The starting design is a 77-residue minibinder that sits against its target, peptide deformylase from Chlamydiota, with three helices. The third helix makes most of the contacts, and the other two add smaller patches.

Target sequence: MRRELCYYGNPILRTRCKEITDFESDEVRQLFEDLIDTVNSKPSLGLAAPQIGYAHRAFAITYTELDDEGYPIVTEHPKIYANPKITILDDTLWTHNEGCLSLPHLLVDVDRPWKIRIEAQDIHGQVFTEEHQGWMARPLLHENDHLNGVLTIDRIPKKERREVEPELKRIKKKYSS

Starting binder: GKFTMTEAQKKKIEELLEEMKELKEKHPEKLKELAEDLEDTAEFYEHVKKRGDDESMFVAMILVFKLHYRIKKKLAQ

Predicted starting complex, target first:
């Protein structure tokens, strides 16, 4: 089912999510379906469980393979990462512009490590491991932050954080009803 | 290596954005739900284009292709 988003000011976005232990439960199965349906309906590379009201450690990534001509092949099969654990393989920081579905119209420049390894579980609880670098690593780091109650605005310098406060108040006022 | 956008990829993004704008004009009620997403995606593309950041342009390409898929699916209903 497509779910309404939780926006800045909603306490669930500041929640440290709990690990998933029962992959066969109706709630966890519904979570995975809702992540898939919701991320497919949004202009985003990813979506984390707290953004749709679940305090569980899972997120979905819209992975797009490229065809032979270098164009994205779009599918309705985003990848689920449950109970992710990230290891930094190259801690060289690089800066890139990030948006967030829970912070509409707010783009900020965020420093992220260059290369990571991610260990996670699929929808059946089976463990898998991937290595990613650059902009392929960035969405994974972004969605993993949500599972720890961390937003993009937490990763910018204090001066910039003060500069975006008016926009954050507008988001909170507009979407909290 | 470092990602670099081709001129063909940049041209394709712009063609898809223009096609989607034309489709929205032709089907305003059917595409009403997607109108804000189209405005936001076009604004994001223009923002990253001015910066000349090929990695941000790649993200924009993925979002444009995703939105184009969503529009075509909606029109096929």
């Amino acid at each position: 089912m497509r779910r309404e988003l939780c926006y800045y000011g909603n306490p669930i976005l500041r929640t440290r999510c709990k690990e998933i232990t029962d992959f066969e439960s109706d709630e966890v199965r519904q979570l995975f379906e809702d992540l898939i349906d919701t991320v497919n309906s949004k202009p985003s590379l990813g979506l984390a469980a707290p953004q749709i009201g679940y305090a569980h450690r899972a997120f979905a990534i819209t992975y797009t393979e490229l065809d032979d001509e270098g164009y994205p092949i779009v599918t309705e099969h985003p990848k689920i990462y449950a109970n992710p654990k990230i290891t930094i393989l190259d801690d060289t920081l690089w800066t890139h512009n990030e948006g967030c579905l829970s912070l509409p119209h707010l783009l900020v420049d965020v420093d992220r490590p260059w290369k990571i390894r991610i260990e996670a579980q699929d929808i059946h609880g089976q463990v898998f491991t991937e290595e990613h670098q650059g902009w392929m690593a960035r969405p994974l780091l972004h969605e993993n932050d949500h599972l720890n109650g961390v937003l993009t605005i937490d990763r910018i310098p204090k001066k910039e954080r003060r500069e975006v406060e008016p926009e954050l108040k507008r988001i909170k006022k507009k979407y909290s009803s | 290596g470092k990602f670099t956008m081709t001129e063909a990829q940049k041209k394709k993004i712009e063609e898809l954005l223009e096609e989607m704008k034309e489709l929205k004009e032709k089907h305003p009620e059917k595409l009403k739900e997607l109108a804000e997403d189209l405005e936001d995606t076009a604004e994001f593309y223009e923002h990253v284009k001015k910066r000349g950041d090929d990695e941000s342009m790649f993200v924009a390409m993925i979002l444009v292709f995703k939105l184009h898929y969503r529009i075509k699916k909606k029109l096929a209903q």

Helix 1 meets the target's loop at G70 and Y71, while helix 2 touches target P43, L107 and D109. Helix 3 runs from target W94 and H96 to the V39–L45 stretch and E76. All structures and binding changes here come from computer prediction, not from experiments. Each variant is compared with the running best, initially the starting design.

## M61→V

What happens when a methionine in helix 3 is shortened to valine? M61→V is a poorer predicted binder and is dropped. Both side chains rest against target P72, but binder S56 loses its backbone hydrogen bond to target H96. The short, branched valine may fit this helical position less well, though the contacts leave the cause open.

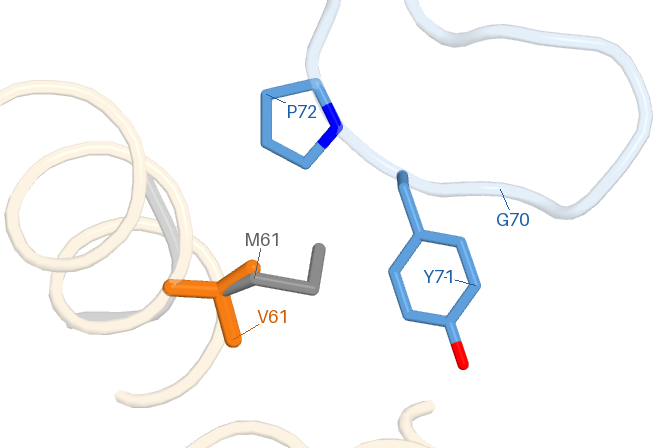
M61→V beside target G70, Y71 and P72, with the old side chain in gray, the new one in orange and target residues in blue. Each close-up shows one of several predicted models, with close polar atoms joined by dashes; the discussion ignores those that don't recur across predictions.

## S56→D

Can aspartate stand in for serine near the start of helix 3? With S56→D, predicted binding is essentially unchanged, so serine stays. Aspartate still hydrogen-bonds to target H96, though the backbone bond is gone. Neighboring binder E55 also gains a hydrogen bond to H96, which may compensate.

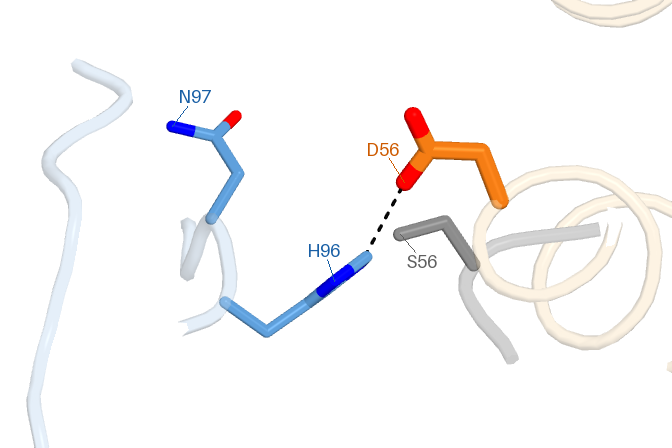
S56→D with target H96 and N97.

## D37→F

How does an aromatic ring fare in place of this helix 2 aspartate? D37→F is predicted to bind about as tightly and is not kept. Contact spreads from target P43 to include S41 and K42, but binder R70 loses its hold on S41. Gains and losses may cancel.

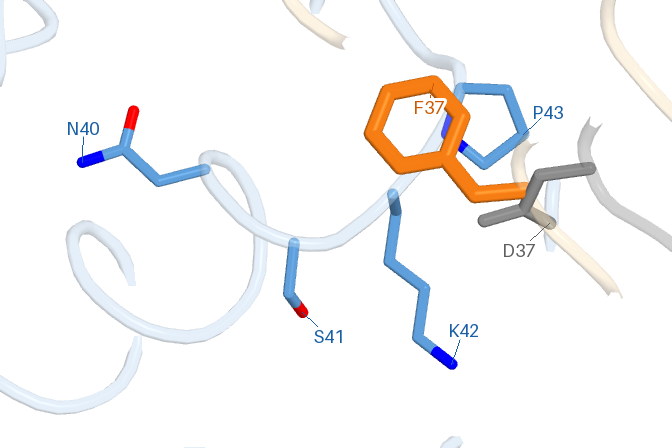
D37→F along target N40, S41, K42 and P43.

## F44→L

Does position 44 in helix 2 need its ring? F44→L makes little difference to predicted binding, and phenylalanine remains. The ring lies against target L107, which leucine only grazes, while binder S56 picks up a hydrogen bond to target N97.

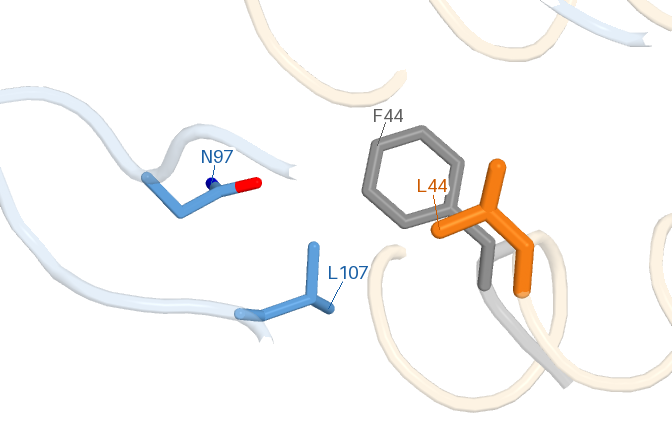
F44→L near target N97 and L107.

## T41→E

What does a negative charge do midway along helix 2? Predicted binding holds steady with T41→E, which is set aside. Threonine and glutamate both only brush target P43, so the charge appears to find no partner.

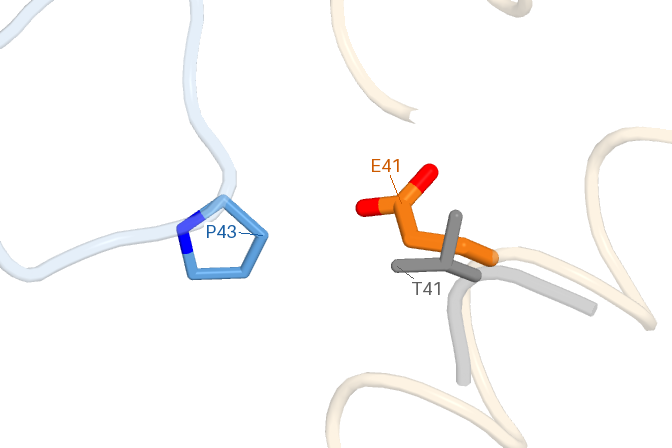
T41→E beside target P43.

## E55→F

What if a glutamate early in helix 3 becomes phenylalanine? E55→F is a comparable predicted binder and is not adopted. Glutamate contacts target W94, and the ring also reaches H96, W135 and R138. However, binder S56 loses its hydrogen bonds to target H96, possibly offsetting the broader packing.

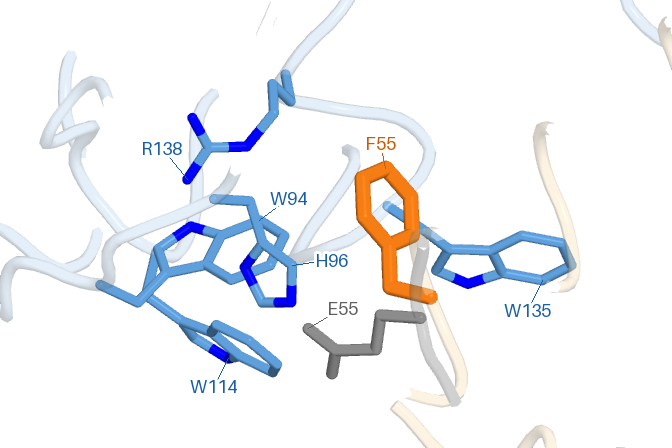
E55→F among target W94, H96, W114, W135 and R138.

## D53→H

Does swapping aspartate for histidine matter in the loop before helix 3? D53→H leaves predicted binding about where it was, and the starting design stays the running best. Neither residue does more than skim target H96. Binder Y69 loses its hydrogen bond to target E76 at no evident cost.

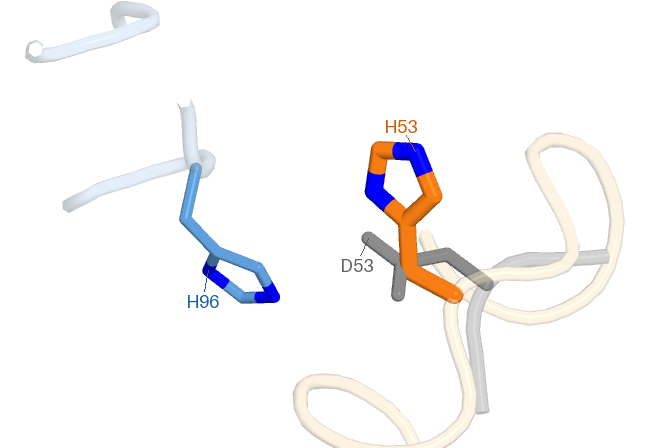
D53→H near target H96.

## F3→I

How does isoleucine compare with phenylalanine in the binder's N-terminal loop? F3→I improves predicted binding and becomes the running best. Phenylalanine has no consistent contact with the target, whereas isoleucine settles against target W135. The smaller hydrophobic side chain may fit more easily beside this tryptophan, enough to outweigh losing the bond from binder Y69 to target E76.

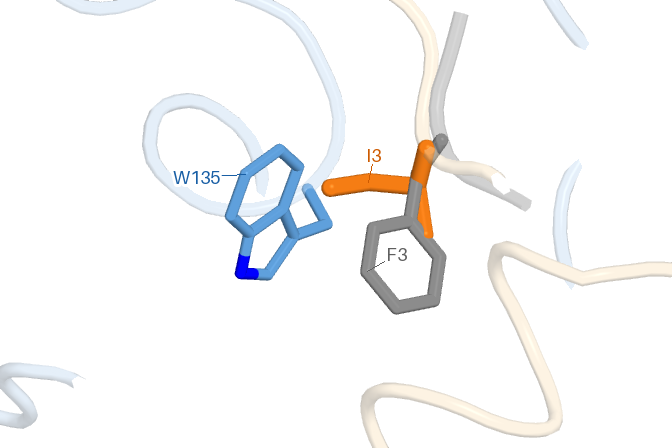
F3→I with target W135.

## Q9→F

Can phenylalanine replace this glutamine in helix 1? Q9→F is predicted to bind far more weakly and is discarded. Both residues lean on target Y71, but the ring cannot reproduce glutamine's hydrogen bond to the backbone of target G70. Binder I3 also loses target W135, and binder I62 loses target T64, suggesting that the bulk disturbs the wider fit.

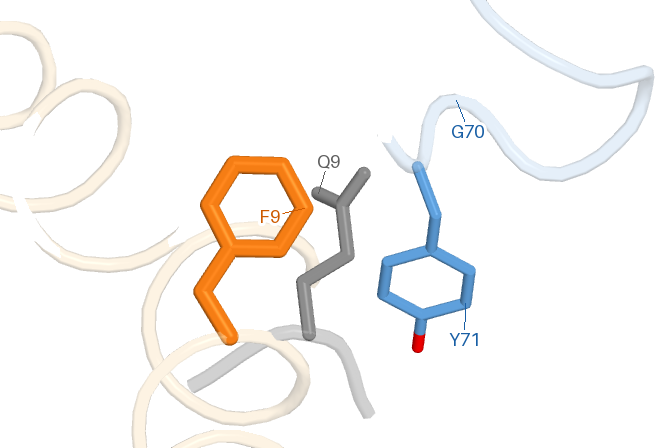
Q9→F beside target G70 and Y71.

## K66→T

What follows when a lysine in the middle of helix 3 becomes threonine? K66→T sharply reduces predicted binding, so lysine stays. Lysine hydrogen-bonds to the target backbone at V39, K42 and S44, as well as to T62. Threonine makes none of these bonds and scarcely reaches target T62 and V74. The site probably needs lysine's length and its ammonium tip, which can donate to several oxygens at once.

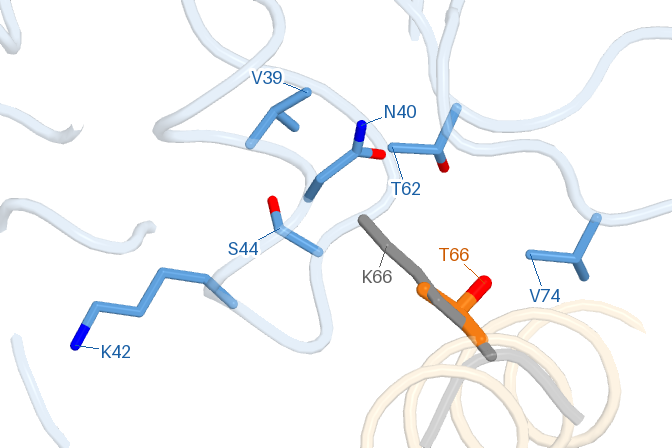
K66→T with target V39, N40, K42, S44, T62 and V74.

## G1→N

Does the binder's first residue matter? G1→N gives about the same predicted binding and is left behind. A glancing contact with target Q133 gives way to an equally faint one with W114, and binder H47 slips off target L107. The chain's tip seems to contribute little.

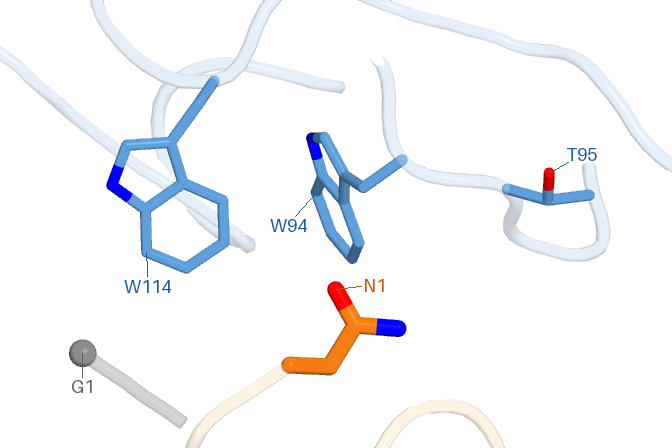
G1→N near target W94, T95 and W114, with the old binder overlaid on the new pose.

## Q9→Y

What about tyrosine, a ring with a hydroxyl group, at position 9? Q9→Y is a much poorer predicted binder, and glutamine is retained. Tyrosine keeps both the hydrogen bond to target G70 and the contact with Y71, so losing that bond cannot explain both aromatic variants. Each separates binder I3 from target W135 and binder I62 from target T64, pointing to size or shape as the likelier problem.

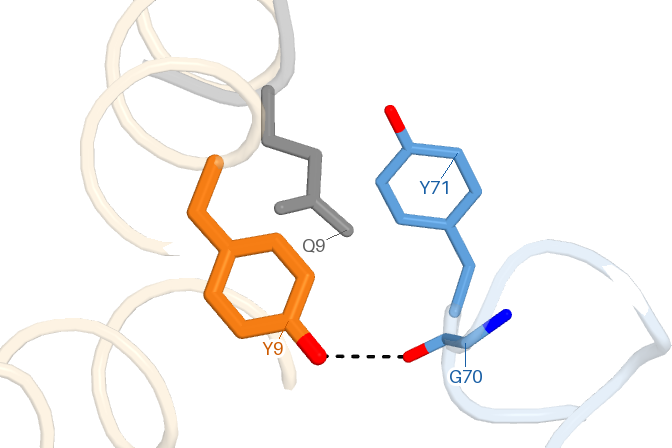
Q9→Y beside target G70 and Y71.

## R70→I

How does the design respond to isoleucine in place of arginine late in helix 3? R70→I is predicted to bind more tightly and joins F3→I in the running best. Arginine contacts target S41 and hydrogen-bonds to its backbone; isoleucine gives up the bond but lies across N40, S41 and K42.

Although helix 3 sheds some other contacts, binder D37 gains a salt bridge to target K42, and binder E36 and D40 gain hydrogen bonds to target Y175 and H105, respectively. Removing a long, positive side chain near K42 may let helix 2 sit more snugly.

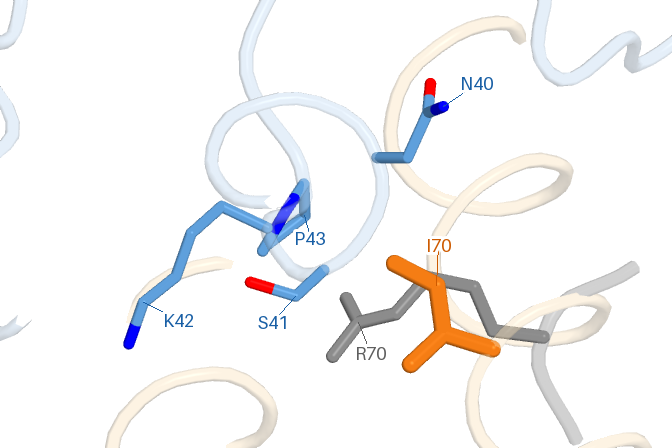
R70→I along target N40, S41, K42 and P43.

## A8→E

Does a longer, charged side chain change anything at this helix 1 alanine? Predicted binding is effectively unchanged by A8→E, so alanine remains. Both residues are at the fringe of target Y71, and the only other change is that binder I70 loses contact with target N40.

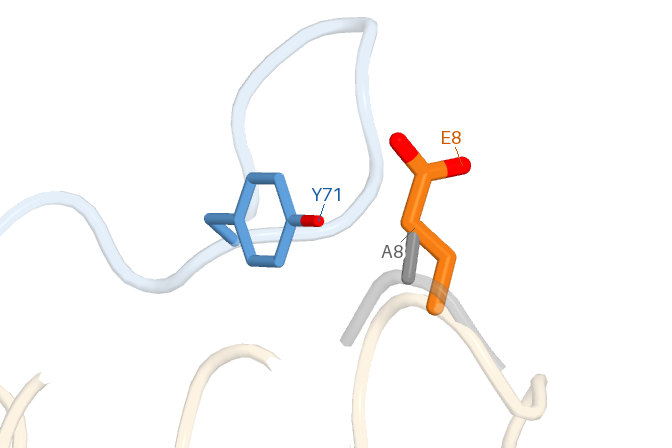
A8→E near target Y71.

## F65→W

What does a larger ring do at position 65 in helix 3? F65→W is neither a better nor a poorer predicted binder and is not carried forward. Tryptophan covers target Y71 and P72 just as phenylalanine does, and its extra surface finds no new partner.

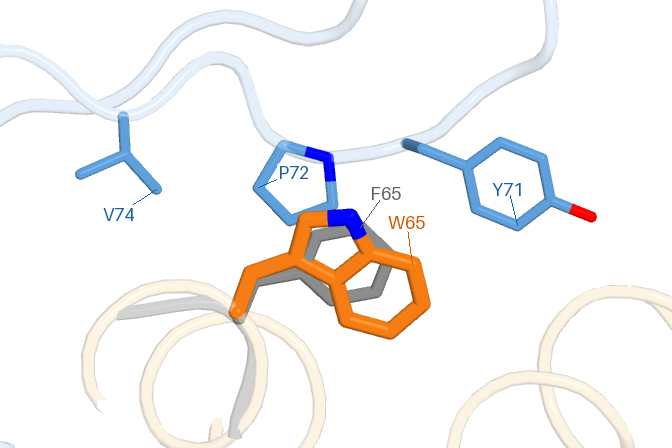
F65→W with target Y71, P72 and V74.

## D40→I

What if aspartate 40 in helix 2 turns hydrophobic? Predicted binding is improved by D40→I, which enters the running best. Aspartate's hydrogen bond to target H105 is replaced by packing against P104 and H105, whose rings plausibly suit a nonpolar neighbor. Binder E43 now hydrogen-bonds to H105, while binder E39 and E36 rest against target H105 and Y175, so the gain may be shared along the helix.

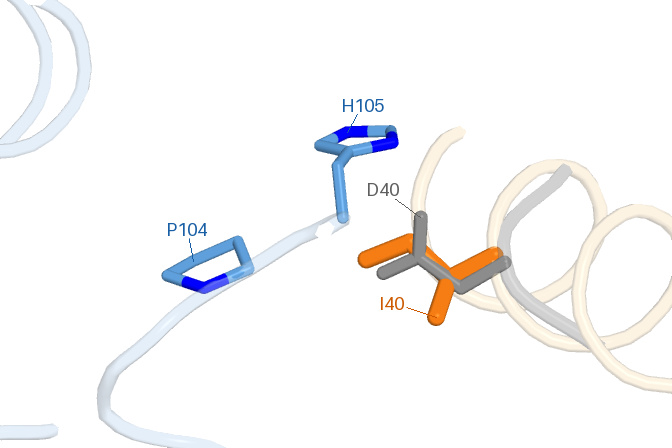
D40→I beside target P104 and H105.

## What this target wants

The best design overall carries F3→I, R70→I and D40→I. It is a far better predicted binder than the start, and its interface is modelled with confidence.

Final binder: GKITMTEAQKKKIEELLEEMKELKEKHPEKLKELAEDLEITAEFYEHVKKRGDDESMFVAMILVFKLHYIIKKKLAQ

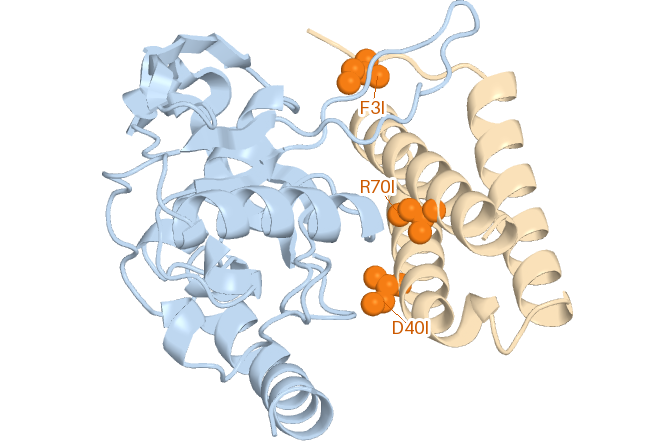
The final complex, with the target in pale blue, the binder in pale orange and side chains that differ from the start as orange spheres.

The predictions favor two polar anchors on the binder: lysine at 66, reaching the target backbone at V39, K42 and S44, and glutamine at 9, beside target G70 and Y71. Around them, they favor compact hydrophobic side chains, with isoleucine at 3 against target W135, at 40 against P104 and H105, and at 70 across N40–K42. Over target P72, methionine is preferred at binder position 61, and either phenylalanine or tryptophan serves at 65.

They disfavor aromatic rings at binder position 9, a short residue such as threonine at 66, and valine at 61. They offer little reward for changing residues that hardly reach the target, or for adding rings at 37 and 55, where extra packing comes with the loss of other hydrogen bonds.